Scientist: The target is an NFACT RNA-binding domain-containing protein from Triparma, possibly just one domain of it: MVFTFTSSTGRNLLMGENQRENEVLLHHSLPTDVWFHVSSLPSAHIYVRSCADLSLGPDSNWGIDDDTVAECCKIVKGNSIKGCKMKAVKVVASRWSNLVSPQGSEDGVVAFADEGECRYWDGVEKDNGLCRRVEKSWEREDVGKWEGERRAYLEEERRRVKKERKEGERKKKQEEEEERKRKEEMSYDRVFEKIDLNDGGEGAEDLFGDDGGDWGEGEDGEEGEEGEGGGGRYADECDFF

The starting design is a 79-residue minibinder: SEEEELTREGERVADKIGKRGYDAIELYLIVRAMFQKGKSEEKIKETAKKKLKVEVGWNDEDEDDFEIIFSYFKLLISQ

A model of the two together, with the target as the first chain:
Amino acid sequence: MVFTFTSSTGRNLLMGENQRENEVLLHHSLPTDVWFHVSSLPSAHIYVRSCADLSLGPDSNWGIDDDTVAECCKIVKGNSIKGCKMKAVKVVASRWSNLVSPQGSEDGVVAFADEGECRYWDGVEKDNGLCRRVEKSWEREDVGKWEGERRAYLEEERRRVKKERKEGERKKKQEEEEERKRKEEMSYDRVFEKIDLNDGGEGAEDLFGDDGGDWGEGEDGEEGEEGEGGGGRYADECDFF
Amino acid sequence: SEEEELTREGERVADKIGKRGYDAIELYLIVRAMFQKGKSEEKIKETAKKKLKVEVGWNDEDEDDFEIIFSYFKLLISQ
């Protein structure tokens, strides 16, 4: 079970109630989710569900509105045993996909794959009213639904990548066919040019040996549309991955 | 062709990563997003290796496979 709530501007937020639920969220979050945590202290993990393109970064707060950012910062402060007692804390955020946290890290310290993909807020103070409102608005969500959403996202991305790959292969085959036709036209033009010279010369030329101009060796691969399929490993279930 | 070979080898490495419990599509999405942001290839490789080390225990013995999957990702992105 995970807890969900909605920010004041309508963003879906996810939080684990304890370490076990935080671990579940860590394993089932979307690559697009943005993670909030008190810097250098144990705290709740909050994920902002985002449909934003992964190309959005910390300079734009990954497309998250300022009100939701402020709320996430205050909620993680209020859900930190040590942090809730401090006058102010520093909060860090980054995309879930940028986290490189070892399994079972107990001190709440998370490593990042790219340090430049983090954003920090200093001087975050408590907001007991907000934390109370959030606690009253929690809804429980089944882990199975969460896992299903993650799987659906990854399958859709896999479909998109597969489609783009097939389009690129088709376009490349079309370009190769057009180039082969141009080479055939050029070869045909050379035959016409040779015939015209021979008509003008009327067989004066030695006819033996000059047929070797050329174009005999096949460009391989043309009859093989490679129906053979690549004989790859046949993870039959997954074409790209 | 070279691209067909790279595709077969890239899919082999992706399957190896998947059998270790990490879906290679997730790594691809990270790599693609970093290229879209204009990050250097050196930085992108460093990031991808960090993820693989944590997620599947990737080490120096896997370097050849890394170059394969990374080249495959670049091929996919160029299309």

Where do they meet?

Colleague: The binder's second helix lies against a target helix carrying Leu154, Glu157, Arg158 and Val161. Its third helix meets the target's loops around Val100 and Ala113, while its first and fourth reach Arg165 and the tail ending in Phe240 and Phe241. Every structure and binding outcome here is computed, not measured. Each design is compared with the parent, the best one so far.

Scientist: Binder Ile25, in the second helix, packs against the target's Leu154, Glu157, Arg158 and Phe241. What does I25D do?

Colleague: Predicted affinity is much lower, and the substitution is dropped. No reliable binding arrangement emerges. Probably a short, charged carboxylate cannot replace hydrocarbon in this largely greasy patch, where it would have to shed water.

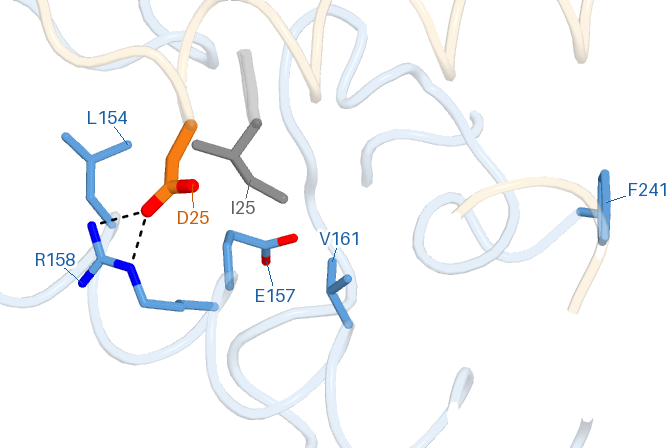
I25D beside target Leu154, Glu157, Arg158 and Phe241, with the old side chain gray, the new one orange and target residues blue. Throughout, dashed lines are the polar contacts of just the one model drawn; the description keeps to bonds found in a majority of the models.

Scientist: Arg8, in the binder's first helix, has no lasting contact with the target. What about R8N?

Colleague: Predicted affinity is about the same, so the parent stays. Asparagine makes no lasting contact either. Binder Ile25, Tyr28 and Tyr72 pick up target Phe240, without evident benefit.

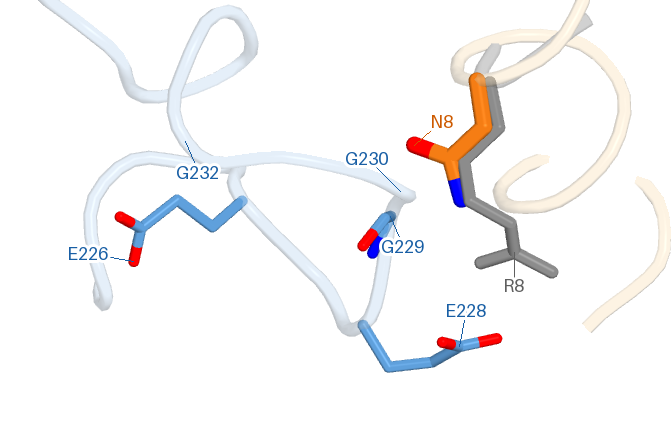
R8N with target Glu226, Glu228 and Gly229.

Scientist: Thr47, in the binder's third helix, rests on target Ala113. How does T47F fare?

Colleague: It has higher predicted affinity and becomes the parent. Phenylalanine rests on the same alanine, while binder Lys43 stops packing against target Asp114. The contacts alone don't explain the gain, though a broad ring may cover this loop better than threonine.

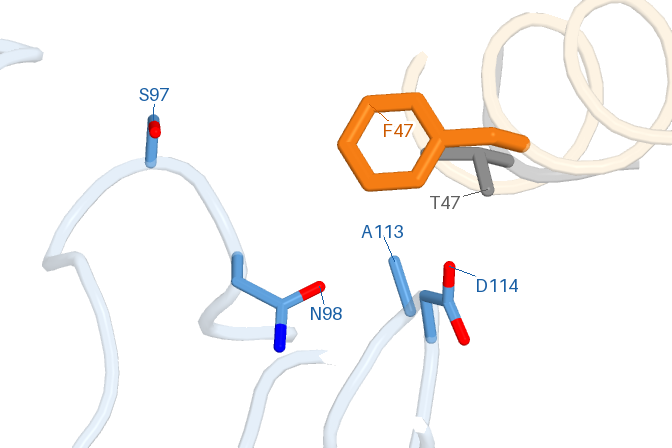
T47F with target Asn98, Ala113 and Asp114.

Scientist: Binder Lys37, in the second helix, touches target Ser55 and forms a salt bridge with Glu117. And with K37M?

Colleague: There is no real change in predicted affinity, and lysine stays. Methionine keeps the Ser55 contact but loses the salt bridge. That charge pair seems to contribute little, as is common where water competes for both partners.

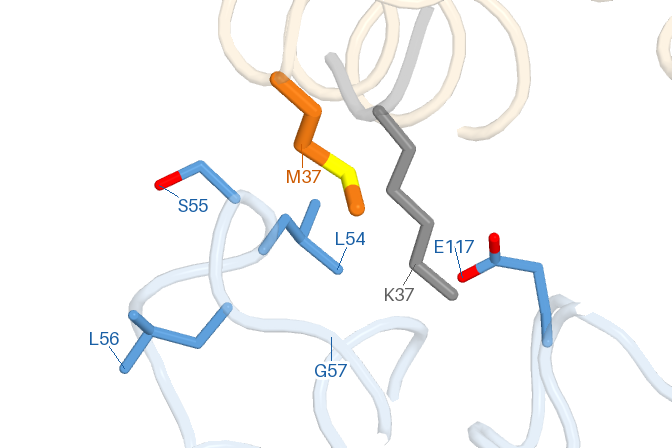
K37M with target Ser55 and Glu117.

Scientist: The binder's new Phe47 lies against target Ala113. What happens with F47L?

Colleague: Predicted affinity is lower, so phenylalanine remains. Leucine still reaches Ala113, and elsewhere binder Glu26 loses its packing with target Leu154. Since both threonine and leucine trail phenylalanine, the ring's size or flatness may matter more than greasiness alone.

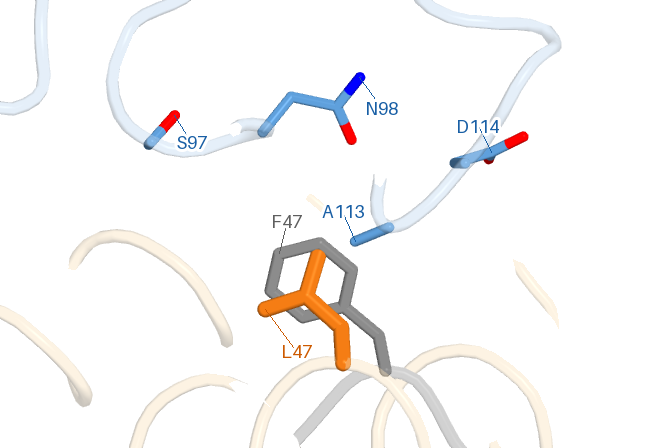
F47L with target Asn98, Ala113 and Asp114.

Scientist: Ala33, in the binder's second helix, packs against target Leu54. What comes of A33L?

Colleague: The design has far lower predicted affinity and is set aside. Leucine still touches Leu54, but the binder shifts. It gains contacts with target Val161 and Arg165, while binder Glu26, Lys37 and Lys50 lose their packing on target Trp96, Ser55 and Ala113. There may be room for little more than a methyl group.

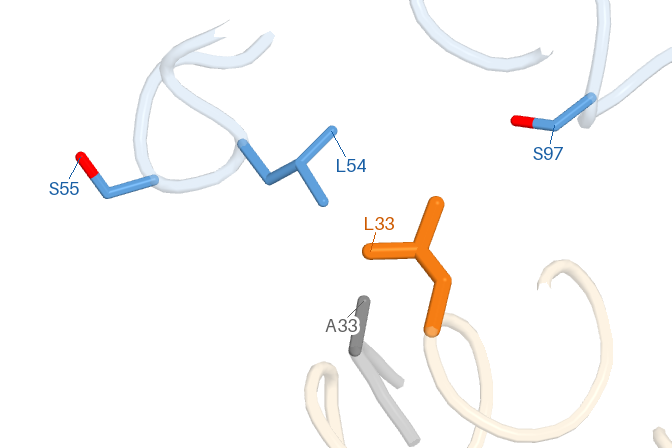
A33L with target Leu54, Ser55 and Ser97.

Scientist: In that same helix, binder Leu29 touches target Tyr153 and Glu157, and Ala33 touches target Leu54. What about L29I together with A33F?

Colleague: Predicted affinity is much lower, and neither is kept. Isoleucine adds target Pro31 to its contacts and phenylalanine touches Leu54. The packing on Trp96, Ser55 and Ala113 disappears just as with A33L. That points toward crowding at binder position 33, although L29I may contribute.

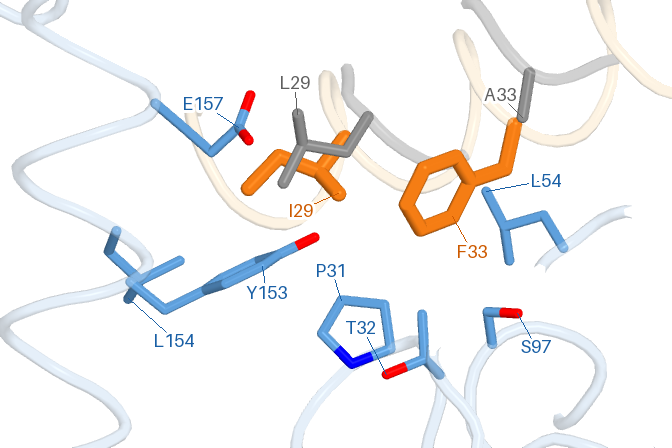
L29I and A33F with target Pro31, Leu54, Tyr153 and Glu157.

Scientist: Binder Lys37 meets target Ser55 and Glu117, while Ile69, in the fourth helix, has no persistent target contact. How do K37Y and I69P do together?

Colleague: The pair gives far lower predicted affinity, leaving the parent in place. No convincing complex is modelled. Proline lacks the backbone hydrogen that a helix needs, so it may damage the binder's fold, but a poor fit for tyrosine cannot be excluded.

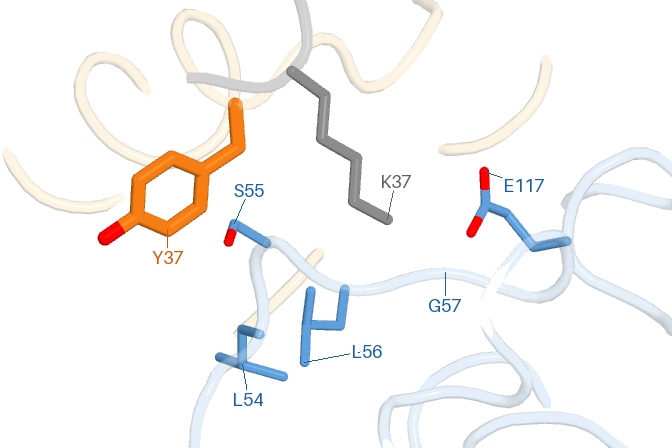
K37Y laid onto the parent's pose, with target Leu54, Ser55 and Glu117.

Scientist: In this parent, binder Ile25 contacts target Leu154, Arg158, Val161 and Phe241. Binder Val54, in the third helix, touches target Val100. What of I25L with V54Y?

Colleague: Predicted affinity is higher, and both pass into the new parent. Leucine lies against Leu154, Glu157 and Arg158, while tyrosine extends along Val100, Ser101 and Pro102. Wider coverage of that loop could help, as could leucine's stronger preference for helices, but neither substitution can be credited alone.

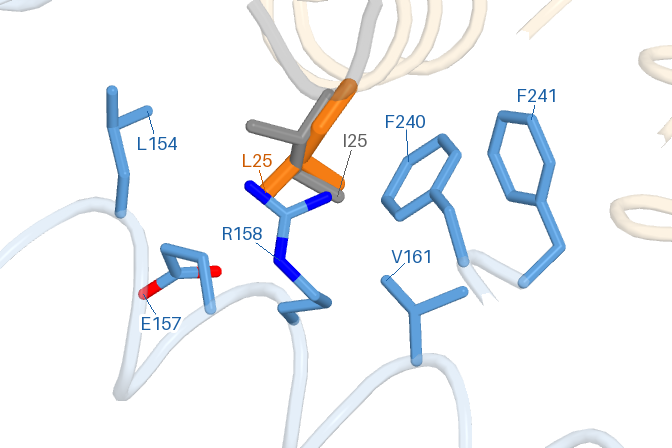
I25L with target Leu154, Glu157, Arg158 and Val161.

Scientist: Gly18, in the binder's first helix, makes no regular contact with the target. Does G18A matter?

Colleague: Predicted affinity hardly moves, and glycine stays. Alanine doesn't engage the target either. It usually stabilizes helices relative to glycine, but no benefit shows here.

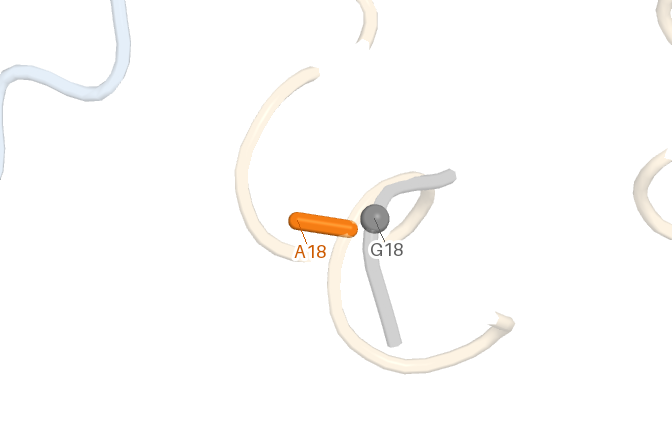
G18A, with no target residue near enough to draw.

Scientist: Binder Arg8 has no stable target partner, and Tyr54 covers target Val100, Ser101 and Pro102. What follows from R8K plus Y54N?

Colleague: The result is similar predicted affinity, so neither is adopted. Lysine finds no partner. Asparagine keeps Val100 and hydrogen-bonds to the backbone of Ser101, which may offset the lost packing. An aromatic ring does not appear essential here.

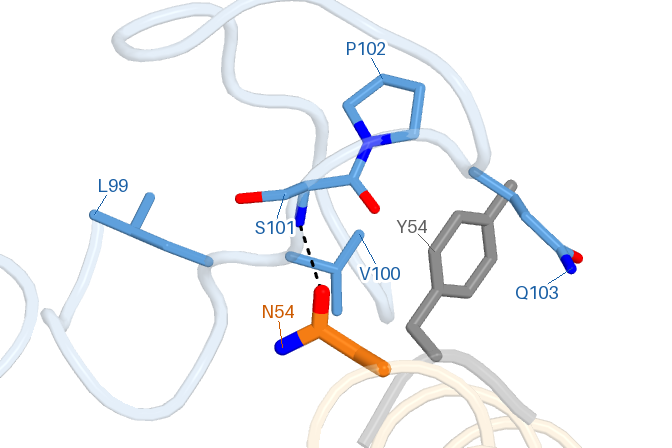
Y54N with target Val100, Ser101 and Pro102.

Scientist: Binder Leu25 sits against target Leu154, Glu157 and Arg158. How about L25F?

Colleague: Predicted affinity is essentially unchanged, and leucine is retained. The ring gives up Leu154 and reaches Val161, Phe240 and Phe241, while binder Tyr28 trades target Phe241 for Phe240. The patch seems to accommodate different hydrophobic shapes by rearranging, with no net gain from extra bulk.

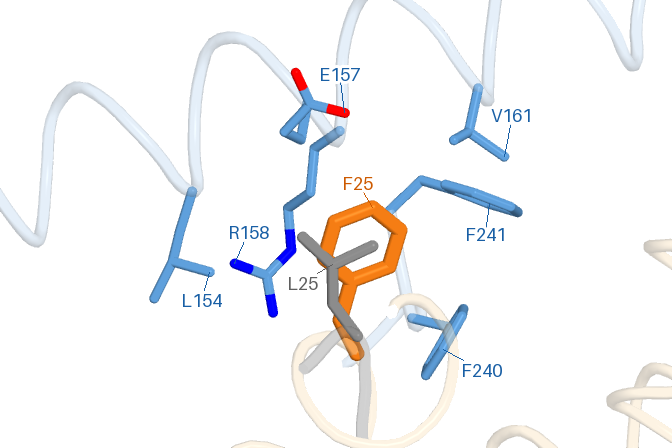
L25F with target Arg158, Val161, Phe240 and Phe241.

Scientist: Glu11, in the binder's first helix, forms a salt bridge with target Arg165, packs on Phe240 and Phe241, and hydrogen-bonds to the latter's backbone. It also sits near the like-charged Asp239. What does E11W do?

Colleague: Predicted affinity is higher, making this the parent. Tryptophan packs against Arg165 and Phe240, and binder Tyr72 switches its hydrogen bond from target Arg165 to the Phe241 backbone. An indole suits both arginine and aromatic neighbours, and it removes a negative charge near the acidic tail. Together these probably outweigh the lost salt bridge.

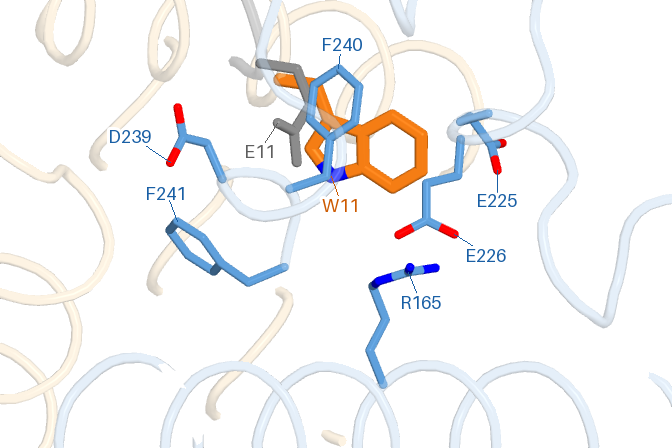
E11W with target Arg165, Asp239, Phe240 and Phe241.

Scientist: Gln79, at the binder's C-terminus, touches target Gly168. What is the effect of Q79W?

Colleague: Predicted affinity stays about level, so glutamine remains. Tryptophan spreads over Arg165, Gly168 and Glu169. A chain end is often mobile, which may be why the extra contact earns nothing.

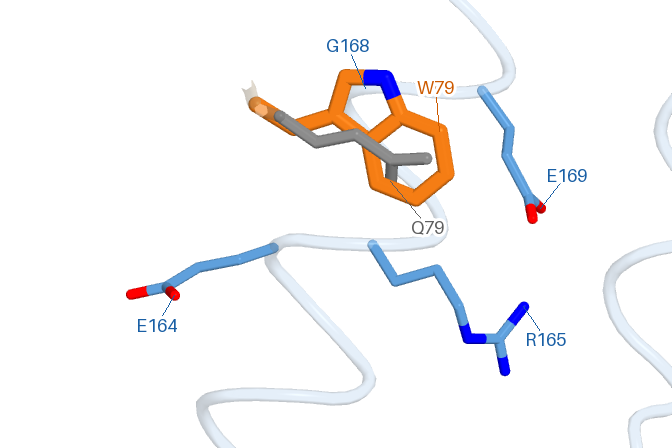
Q79W with target Arg165, Gly168 and Glu169.

Scientist: Binder Asp15, in the first helix, has no consistent target contact, and Arg32, in the second, forms a salt bridge with target Glu164. What about D15R with R32L?

Colleague: Here predicted affinity is lower, and the parent stands. Arg15 packs against target Asp236 and Phe240 and forms a salt bridge with Asp236, while Leu32 has no lasting partner. A charge pair with a probably flexible tail may not repay losing one on the helix, though the two effects cannot be separated.

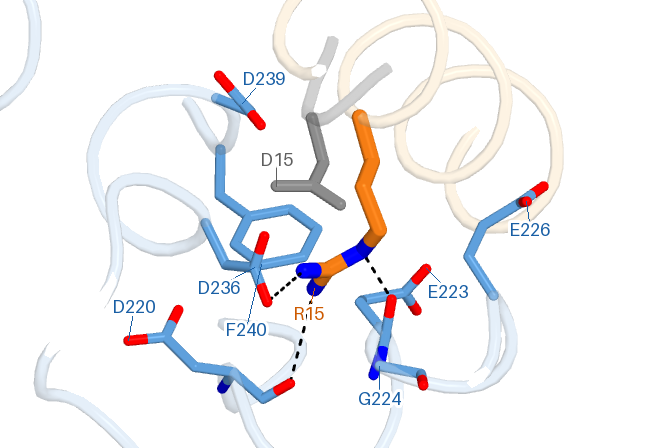
D15R with target Asp236, Asp239 and Phe240.

Scientist: Which design is best overall?

Colleague: The one carrying E11W, I25L, T47F and V54Y. Its interface is modelled with confidence, and its predicted affinity is much higher than the starting design's. Its sequence is: SEEEELTREGWRVADKIGKRGYDALELYLIVRAMFQKGKSEEKIKEFAKKKLKYEVGWNDEDEDDFEIIFSYFKLLISQ

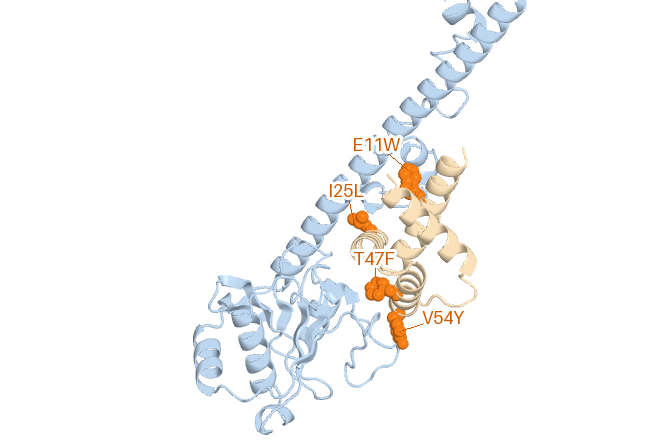
The final complex, with the target pale blue, the binder pale orange and side chains that differ from the start as orange spheres.

Scientist: So what does this target want from a binder?

Colleague: The predictions favor a hydrophobic residue at binder position 25, against target Arg158 and Val161, with binder Ala24, Tyr28, Tyr72, Phe73 and Leu76 gathered around target Phe241. They favor tryptophan at 11, against target Arg165 and Phe240, phenylalanine at 47, over target Ala113, and little alanine at 33, facing target Leu54. Position 54 appears to accept either tyrosine's packing or asparagine's backbone hydrogen bond along the target's Val100 loop.

The salt bridge from binder Lys37 looks dispensable, whereas the one from Arg32 may be worth keeping. Changes at 8, 18 and 79 bring no predicted gain. The predictions argue against aspartate at 25, bulk at 33 and, less certainly, proline within the fourth helix.